Side-chain changes in a minibinder against ketosteroid isomerase

The target was ketosteroid isomerase from Acinetobacter: MDEDLIRDLENQRFQAILNKDYLTFRNLCHSSLHYMHSNGIADNLDSYIQKCETNFYQYQWIKHPIDKIEFFNNCAFVFGEMQAELLINSIPKQLDNKTLSIWIKDQTSWKFYAFQPTSKA

The starting design was a 91-residue minibinder: NQQQQRQRRRQRFRRRNYRNLLNMANVLAKLALDDGNDEEEILQIFRVIVAEPRRSLAETADDLELEDFDAIAAEMEQRLRQLLEQQRQQQ

Predicted complex (target, then binder):
Amino acid sequence: MDEDLIRDLENQRFQAILNKDYLTFRNLCHSSLHYMHSNGIADNLDSYIQKCETNFYQYQWIKHPIDKIEFFNNCAFVFGEMQAELLINSIPKQLDNKTLSIWIKDQTSWKFYAFQPTSKA
Amino acid sequence: NQQQQRQRRRQRFRRRNYRNLLNMANVLAKLALDDGNDEEEILQIFRVIVAEPRRSLAETADDLELEDFDAIAAEMEQRLRQLLEQQRQQQ
Repeated sequence: MDEDLIRDLENQRFQAILNKDYLTFRNLCHSSLHYMHSNGIADNLDSYIQKCETNFYQYQWIKHPIDKIEFFNNCAFVFGEMQAELLINSIPKQLDNKTLSIWIKDQTSWKFYAFQPTSKA
Repeated sequence: NQQQQRQRRRQRFRRRNYRNLLNMANVLAKLALDDGNDEEEILQIFRVIVAEPRRSLAETADDLELEDFDAIAAEMEQRLRQLLEQQRQQQ
């Protein structure tokens, strides 16, 4: 079912980053990926992967529960949370955000199109 | 002083949500180019994207913050409509 597929894909993209499997991550992504961070910085597919590969981002752990998934046209909107401990440029940081992930169906496969963390109020 | 702290919190709330919703409007404008351009469907997607954080904020935000969020969302919907119009005219 498409909801179960999207849940699995969302987990796969997080696991790919945690496992440093950037080939898998790239294959999950739309070439136009818009990856926004809670500090206002935006990455595209290449810059996000480069920052992960060079250990600018070093994730220790990520928890990413899903609150709900909405489908509209060829899009899936994953509303969830991202709780994480990481190093950003060797400085320890903690994340605790509500999040939106957008997946789009690109012909026959779903591709990760956008990520926008939001603050809890 | 409590009034100054409340005013600073409200300003941070406005800036954060303006940035977040502007980012989403720009993403949806790009999506319209990538997938074709049904303007009303893209605008409906924007409303879907706004509804969930609005519902969540209603549990924790004060009335002024909710008013600010609604005003920003309305502004960004109009900006998205303008972006879609510009894209159509350049096609």

The site lay mostly on the target's strands, where hydrophobic side chains such as M36, F72, F77, L100 and I104 sat among the more polar H34, K68, Y113 and Q116. Target loops added S32, N39, N73 and S119. The binder met this surface with its first two helices. Every structure and binding outcome here was computed, and none came from an experiment. Each design was compared with its parent sequence, the best one up to that point. Residues below belong to the binder unless assigned to the target.

With R16P and E52D in place, the target was predicted to be engaged far worse than by the parent sequence. In helix 1, R16 had hydrogen-bonded to target S119, whereas proline lay against target N39. In helix 2, the shorter aspartate lost the salt bridge from E52 to target K68. The binder shifted, and K30 and L31 lost contacts too. Proline may have distorted the helix, but the two mutations were not tested separately. Neither was kept.

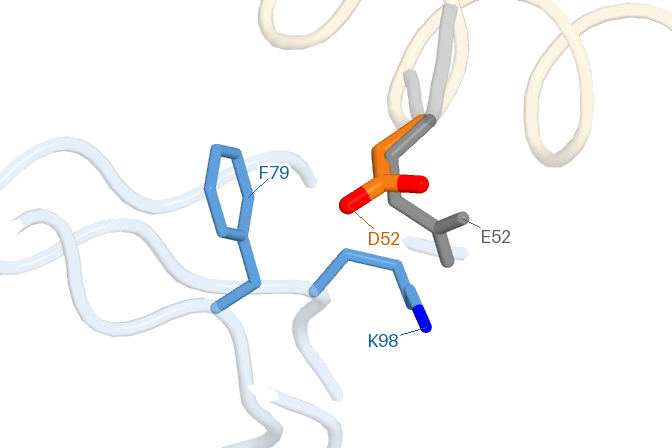
E52D near target F79 and K98, with the old binder laid onto the new pose, the old side chain gray, the new one orange and target residues blue. Dashes in these pictures mark polar contacts in a single prediction; a bond that most other predictions lack is treated as absent in the text.

When L31F and E41Q were applied, modelled binding weakened, and both were dropped. F31 retained leucine's contacts with target I104 and Y113 and added target C75, while Q41 in helix 2 lost glutamate's hydrogen bond to target N73. Either the bulkier ring or the missing bond could have been responsible.

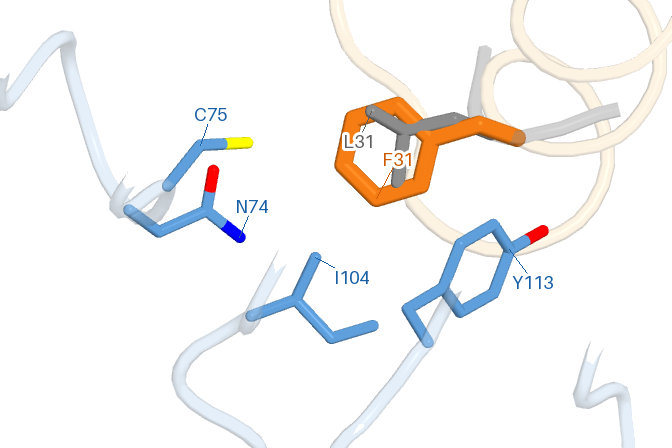
L31F beside target C75, I104 and Y113.

Per the model, binding after N23F and S56N moved upward relative to the parent sequence. In helix 1, N23 had rested only on target M36, but phenylalanine spread across target H34, M36, A42 and Q116. Position 56 in helix 2 merely grazed target K98 before and after. Burial of the ring was therefore the likelier cause, although it was not isolated. Both mutations were carried forward.

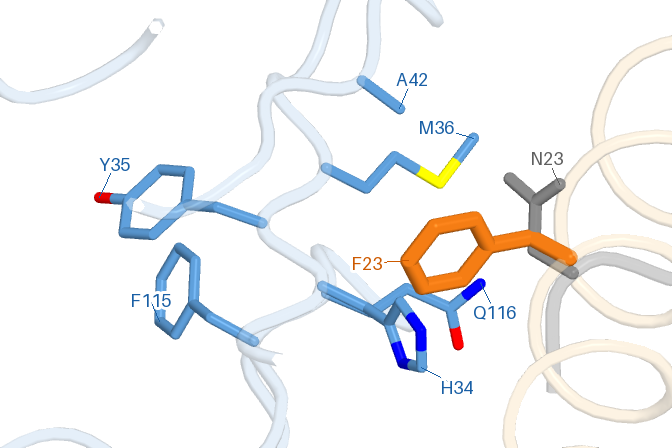
N23F among target H34, M36, A42 and Q116.

Once P53Q was in the sequence, predicted affinity was higher. P53 had made no lasting contact from helix 2, whereas glutamine hydrogen-bonded to target Q116. The change also restored the backbone amide hydrogen that proline lacks, so a more regular helix could have contributed. Q53 joined the parent sequence.

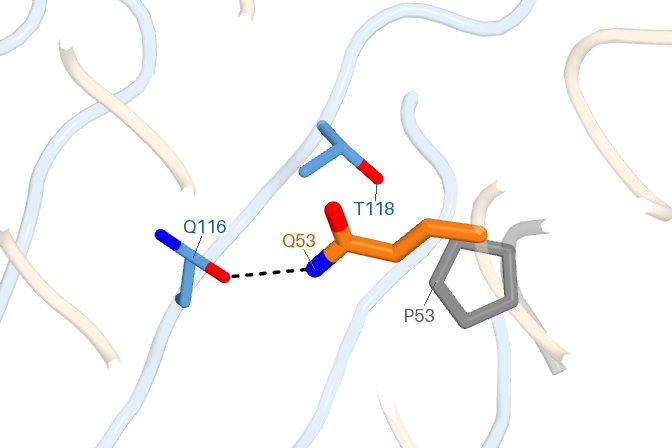
P53Q near target Q116 and T118.

The Q44F variant was expected to bind about as well as the parent sequence. Glutamine in helix 2 had only brushed target F72, and phenylalanine settled against it. Pairing aromatic rings can be favorable, but it brought no evident benefit here, and Q44 stayed.

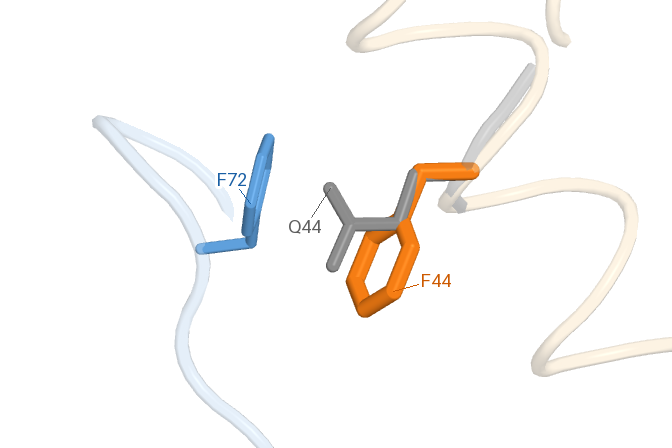
Q44F beside target F72.

With Q53N in place, the target was engaged about as well as by the parent sequence in the prediction. The shorter asparagine lost the hydrogen bond to target Q116, which suggested that the earlier gain owed more to removing proline than to forming that bond. Q53 was retained.

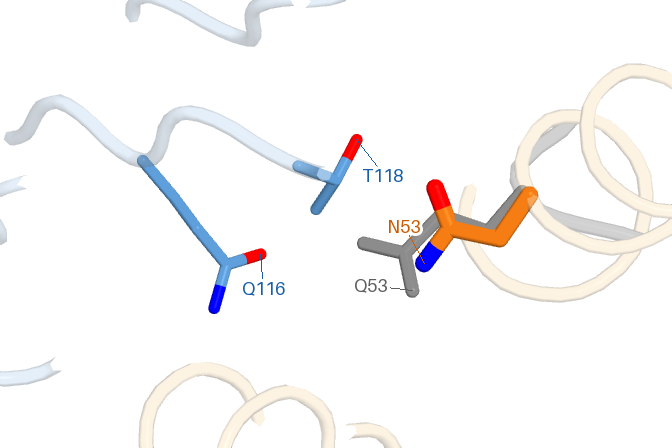
Q53N near target Q116 and T118.

When K30N was applied, computed binding persisted essentially unchanged. Asparagine in helix 1 still lay against target H34, and its backbone still bonded to target Y113. The hydrogen bonds from K30 and D34 to target S32 disappeared, apparently at little cost. The mutation was not adopted.

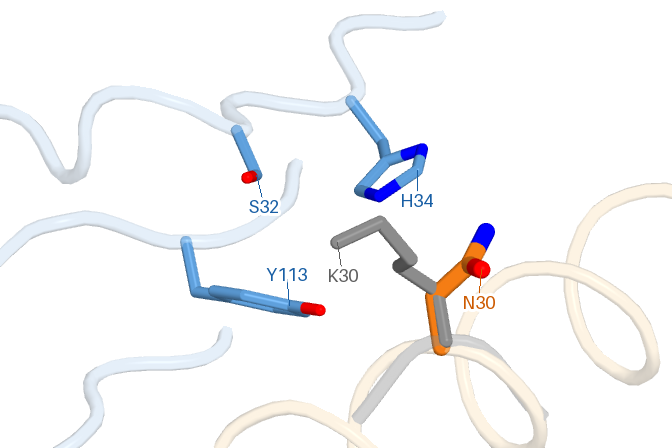
K30N with target S32, H34 and Y113.

After L31I and N37Y, modelled binding moved neither up nor down. Isoleucine stayed against target I104 and Y113 but lost the contact with target C75 and the backbone bond to target Y113. In the binder's loop, tyrosine traded a hydrogen bond to target N73 for one to the backbone of target N74, and covered target N73 and C75. Gains and losses may have cancelled, and neither mutation was kept.

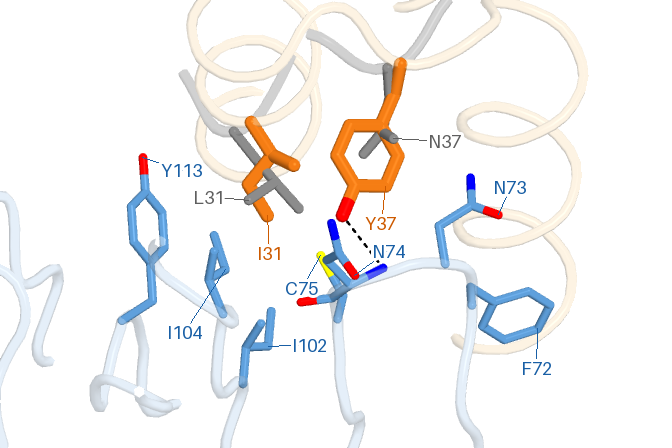
L31I and N37Y near target N73, N74, C75, I104 and Y113.

Once F23W and M24L were in the sequence, predicted affinity was about the same. Tryptophan covered much the same patch as phenylalanine, exchanging target A42 for F115. Next to it in helix 1, leucine only skimmed target L100 and Q116, where methionine had made firm contact. The parent sequence stood.

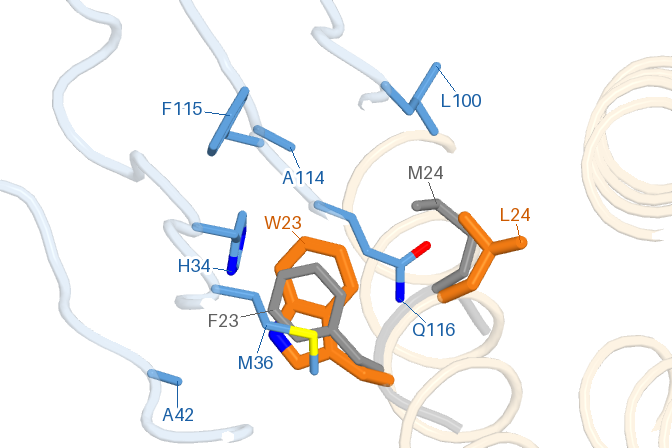
F23W and M24L among target H34, M36, L100, F115 and Q116.

The variant with K30M and L57F probably bound about equally, according to the model. Methionine preserved the contact with target H34 without lysine's hydrogen bond to target S32, again suggesting that the charge was dispensable. Position 57 in helix 2 hardly reached target S119 with either side chain. Neither mutation went forward.

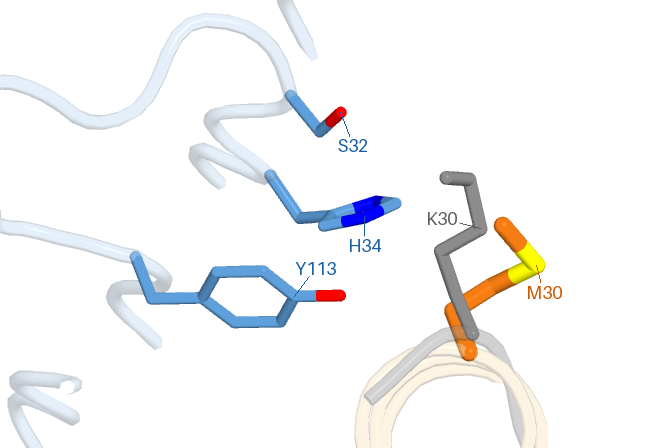
K30M with target S32, H34 and Y113.

With F23N and M24W in place, predicted engagement was far worse than for the parent sequence. N23 hydrogen-bonded to target H34 and Q116 but lost target A42, while W24 added target I102 and A114 to methionine's contacts. Farther along helix 1, V27 lost target A114 and K30 lost target H34. Polar bonds may have been a poor substitute for a buried ring, or tryptophan may have displaced the helix. Both mutations were discarded.

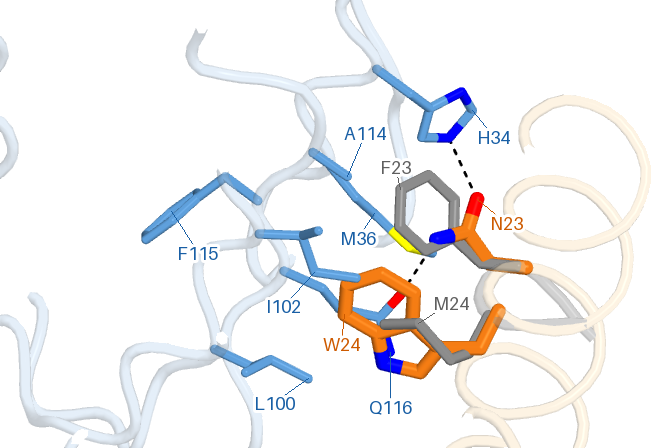
F23N and M24W among target H34, M36, L100, I102, A114 and Q116.

When R19T and N20W were applied to helix 1, computed binding weakened. R19 had lain along target M36 and G40 and bonded to the backbone of target N39, a stretch that the short threonine scarcely reached. W20 leaned on target Q116 in place of T118 and bonded to the backbone of target P117, while Q53 switched its bond from target Q116 to T118. Lost reach or crowding could explain the decline, and neither mutation was kept.

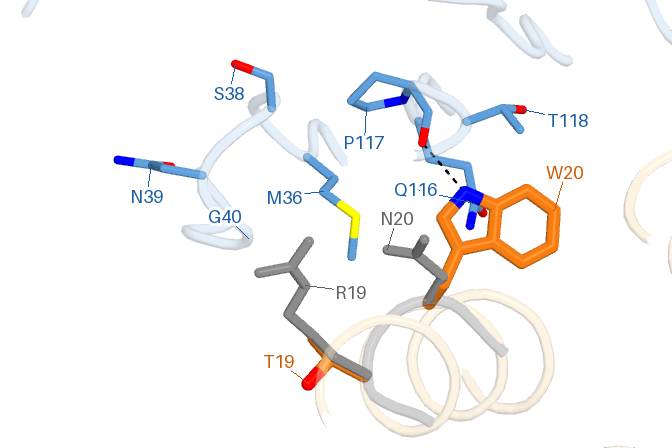
R19T and N20W near target M36, N39, G40, Q116 and P117.

Per the model, binding after N20I and K30G moved sharply downward. Isoleucine touched target Q116 and T118, but the backbone bond from position 20 to target Q116 was gone. Glycine gave up the contact with target H34 and the backbone bond to target Y113, both of which asparagine and methionine had preserved. Glycine also tends to destabilize helices, making it a plausible but unproven cause. Both mutations were dropped.

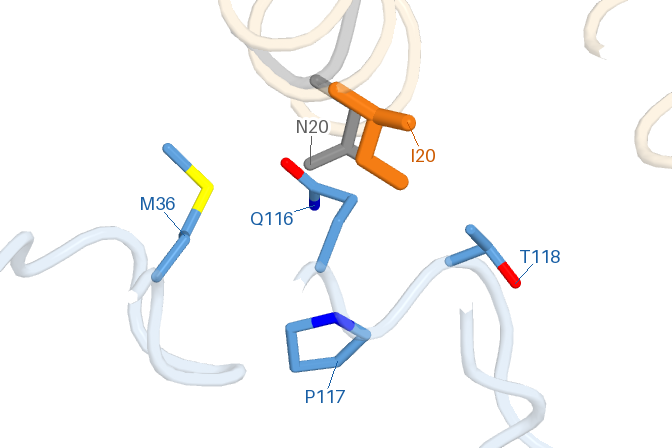
N20I near target M36, Q116, P117 and T118.

Once F23R and M24V were in the sequence, expected affinity was lower. Arginine kept target M36 and bonded to the backbone of target G40, but left target H34, A42 and Q116. The smaller valine lost target L100 and made only glancing contact with target Q116. Thinner coverage of the strands was a likely explanation, and the parent sequence was retained.

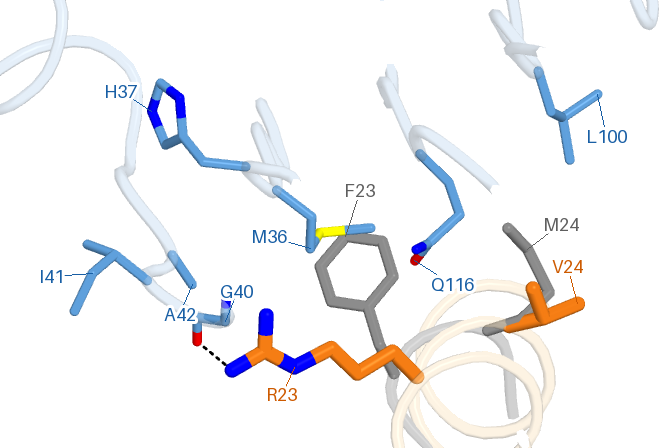
F23R and M24V near target M36, G40, A42, L100 and Q116.

The E52K variant was predicted to bind about equally well. Lysine replaced the salt bridge to target K68 with one to target D67 and still rested on target F79. With opposite charges side by side, the target apparently offered a partner for either sign. E52 stayed.

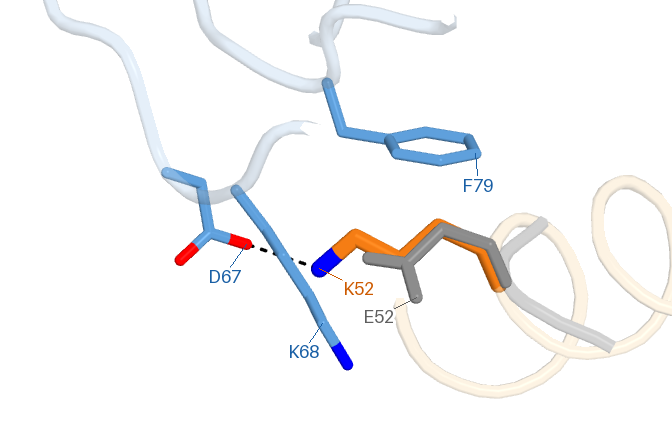
E52K with target D67, K68 and F79.

With N37H and T60Y in place, modelled engagement roughly matched that of the parent sequence. Histidine exchanged the loop's hydrogen bond to target N73 for contact with target C75. In helix 2, tyrosine lay against target K120 and A121 instead of bonding to the backbone of target K120. Trading hydrogen bonds for surface contact brought no net gain, and neither mutation was adopted.

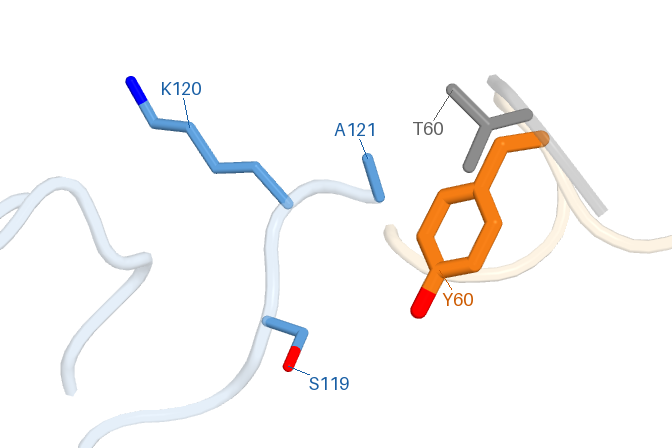
T60Y near target S119, K120 and A121.

When F23W was applied alone, predicted binding held steady. The larger ring kept target H34, M36 and Q116 and reached target Y35 and F115, but lost target A42, while V27 lost target Y113 and A114. Either aromatic side chain seemed to suit this patch, and F23 remained.

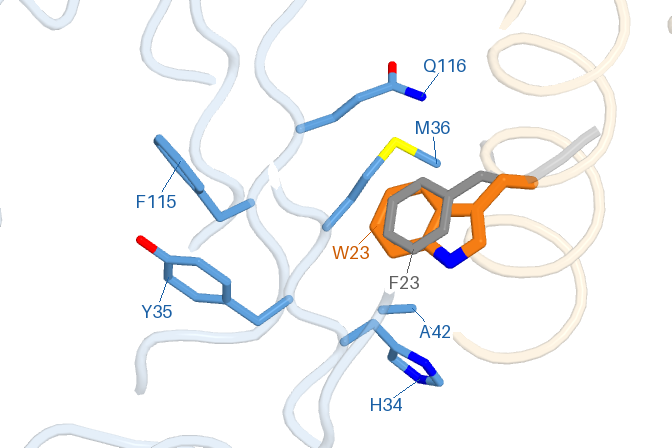
F23W among target H34, Y35, M36, A42, F115 and Q116.

After R16H, computed binding moved neither up nor down. Histidine made no persistent contact, so arginine's hydrogen bond to target S119 appeared unnecessary. Losing that bond was thus unlikely to explain the large drop with R16P and E52D. R16 was retained.

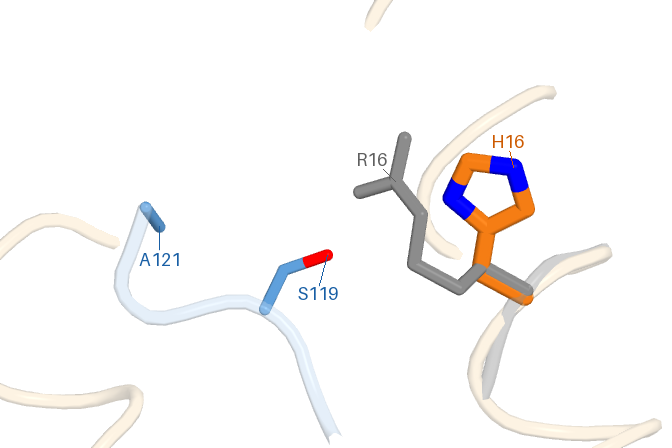
R16H near target S119 and A121.

Once R19K and V27L were in the sequence, predicted affinity was lower. Lysine still touched target M36 but lost target G40 and the bond to the backbone of target N39. Leucine met target H34, Y113 and A114 just as valine had, yet its helix 1 neighbors F23 and K30 lost contacts. The cause could have been the missing guanidinium group or the added bulk at position 27. Neither mutation was kept.

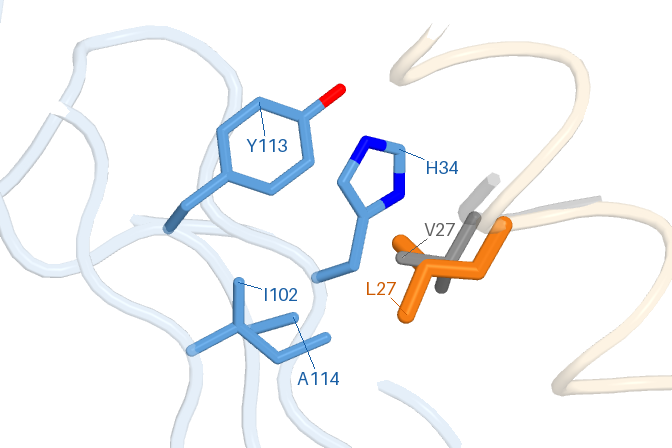
V27L among target H34, I102, Y113 and A114.

The best design overall carried N23F, P53Q and S56N, and was predicted to bind far better than the start, with a confidently modelled interface. Its sequence was: NQQQQRQRRRQRFRRRNYRNLLFMANVLAKLALDDGNDEEEILQIFRVIVAEQRRNLAETADDLELEDFDAIAAEMEQRLRQLLEQQRQQQ

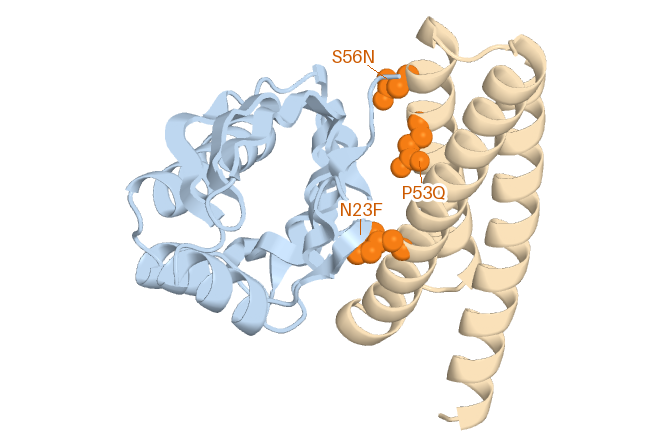
The whole final complex, with the target pale blue, the binder pale orange and the side chains changed by N23F, P53Q and S56N as orange spheres.

Taken together, the predictions favored an aromatic side chain, phenylalanine or tryptophan, at binder position 23 over target H34, M36 and Q116, and glutamine or asparagine instead of proline at position 53. Around these, M24, V27 and L31 in helix 1 and I45, V48 and I49 in helix 2 formed a hydrophobic face against the target's strands. The best designs also retained R19 and N20, although their replacements were only tested alongside other mutations. Position 30 accepted lysine, asparagine or methionine, all able to reach target H34, and position 52 accepted a long side chain of either charge. Extra aromatic groups at positions 37, 44, 57 and 60 brought no evident advantage.

The predictions disfavored designs with proline at 16 or glycine at 30, asparagine or arginine at 23, shortened polar reach at 19 or 52, a neutral glutamine at 41, or greater bulk at 20, 24, 27 or 31. Those warnings came from paired mutations and so remained inferences, but they pointed toward regular helices that lay a well-fitted hydrophobic face, including an aromatic ring at 23, across the target's strands.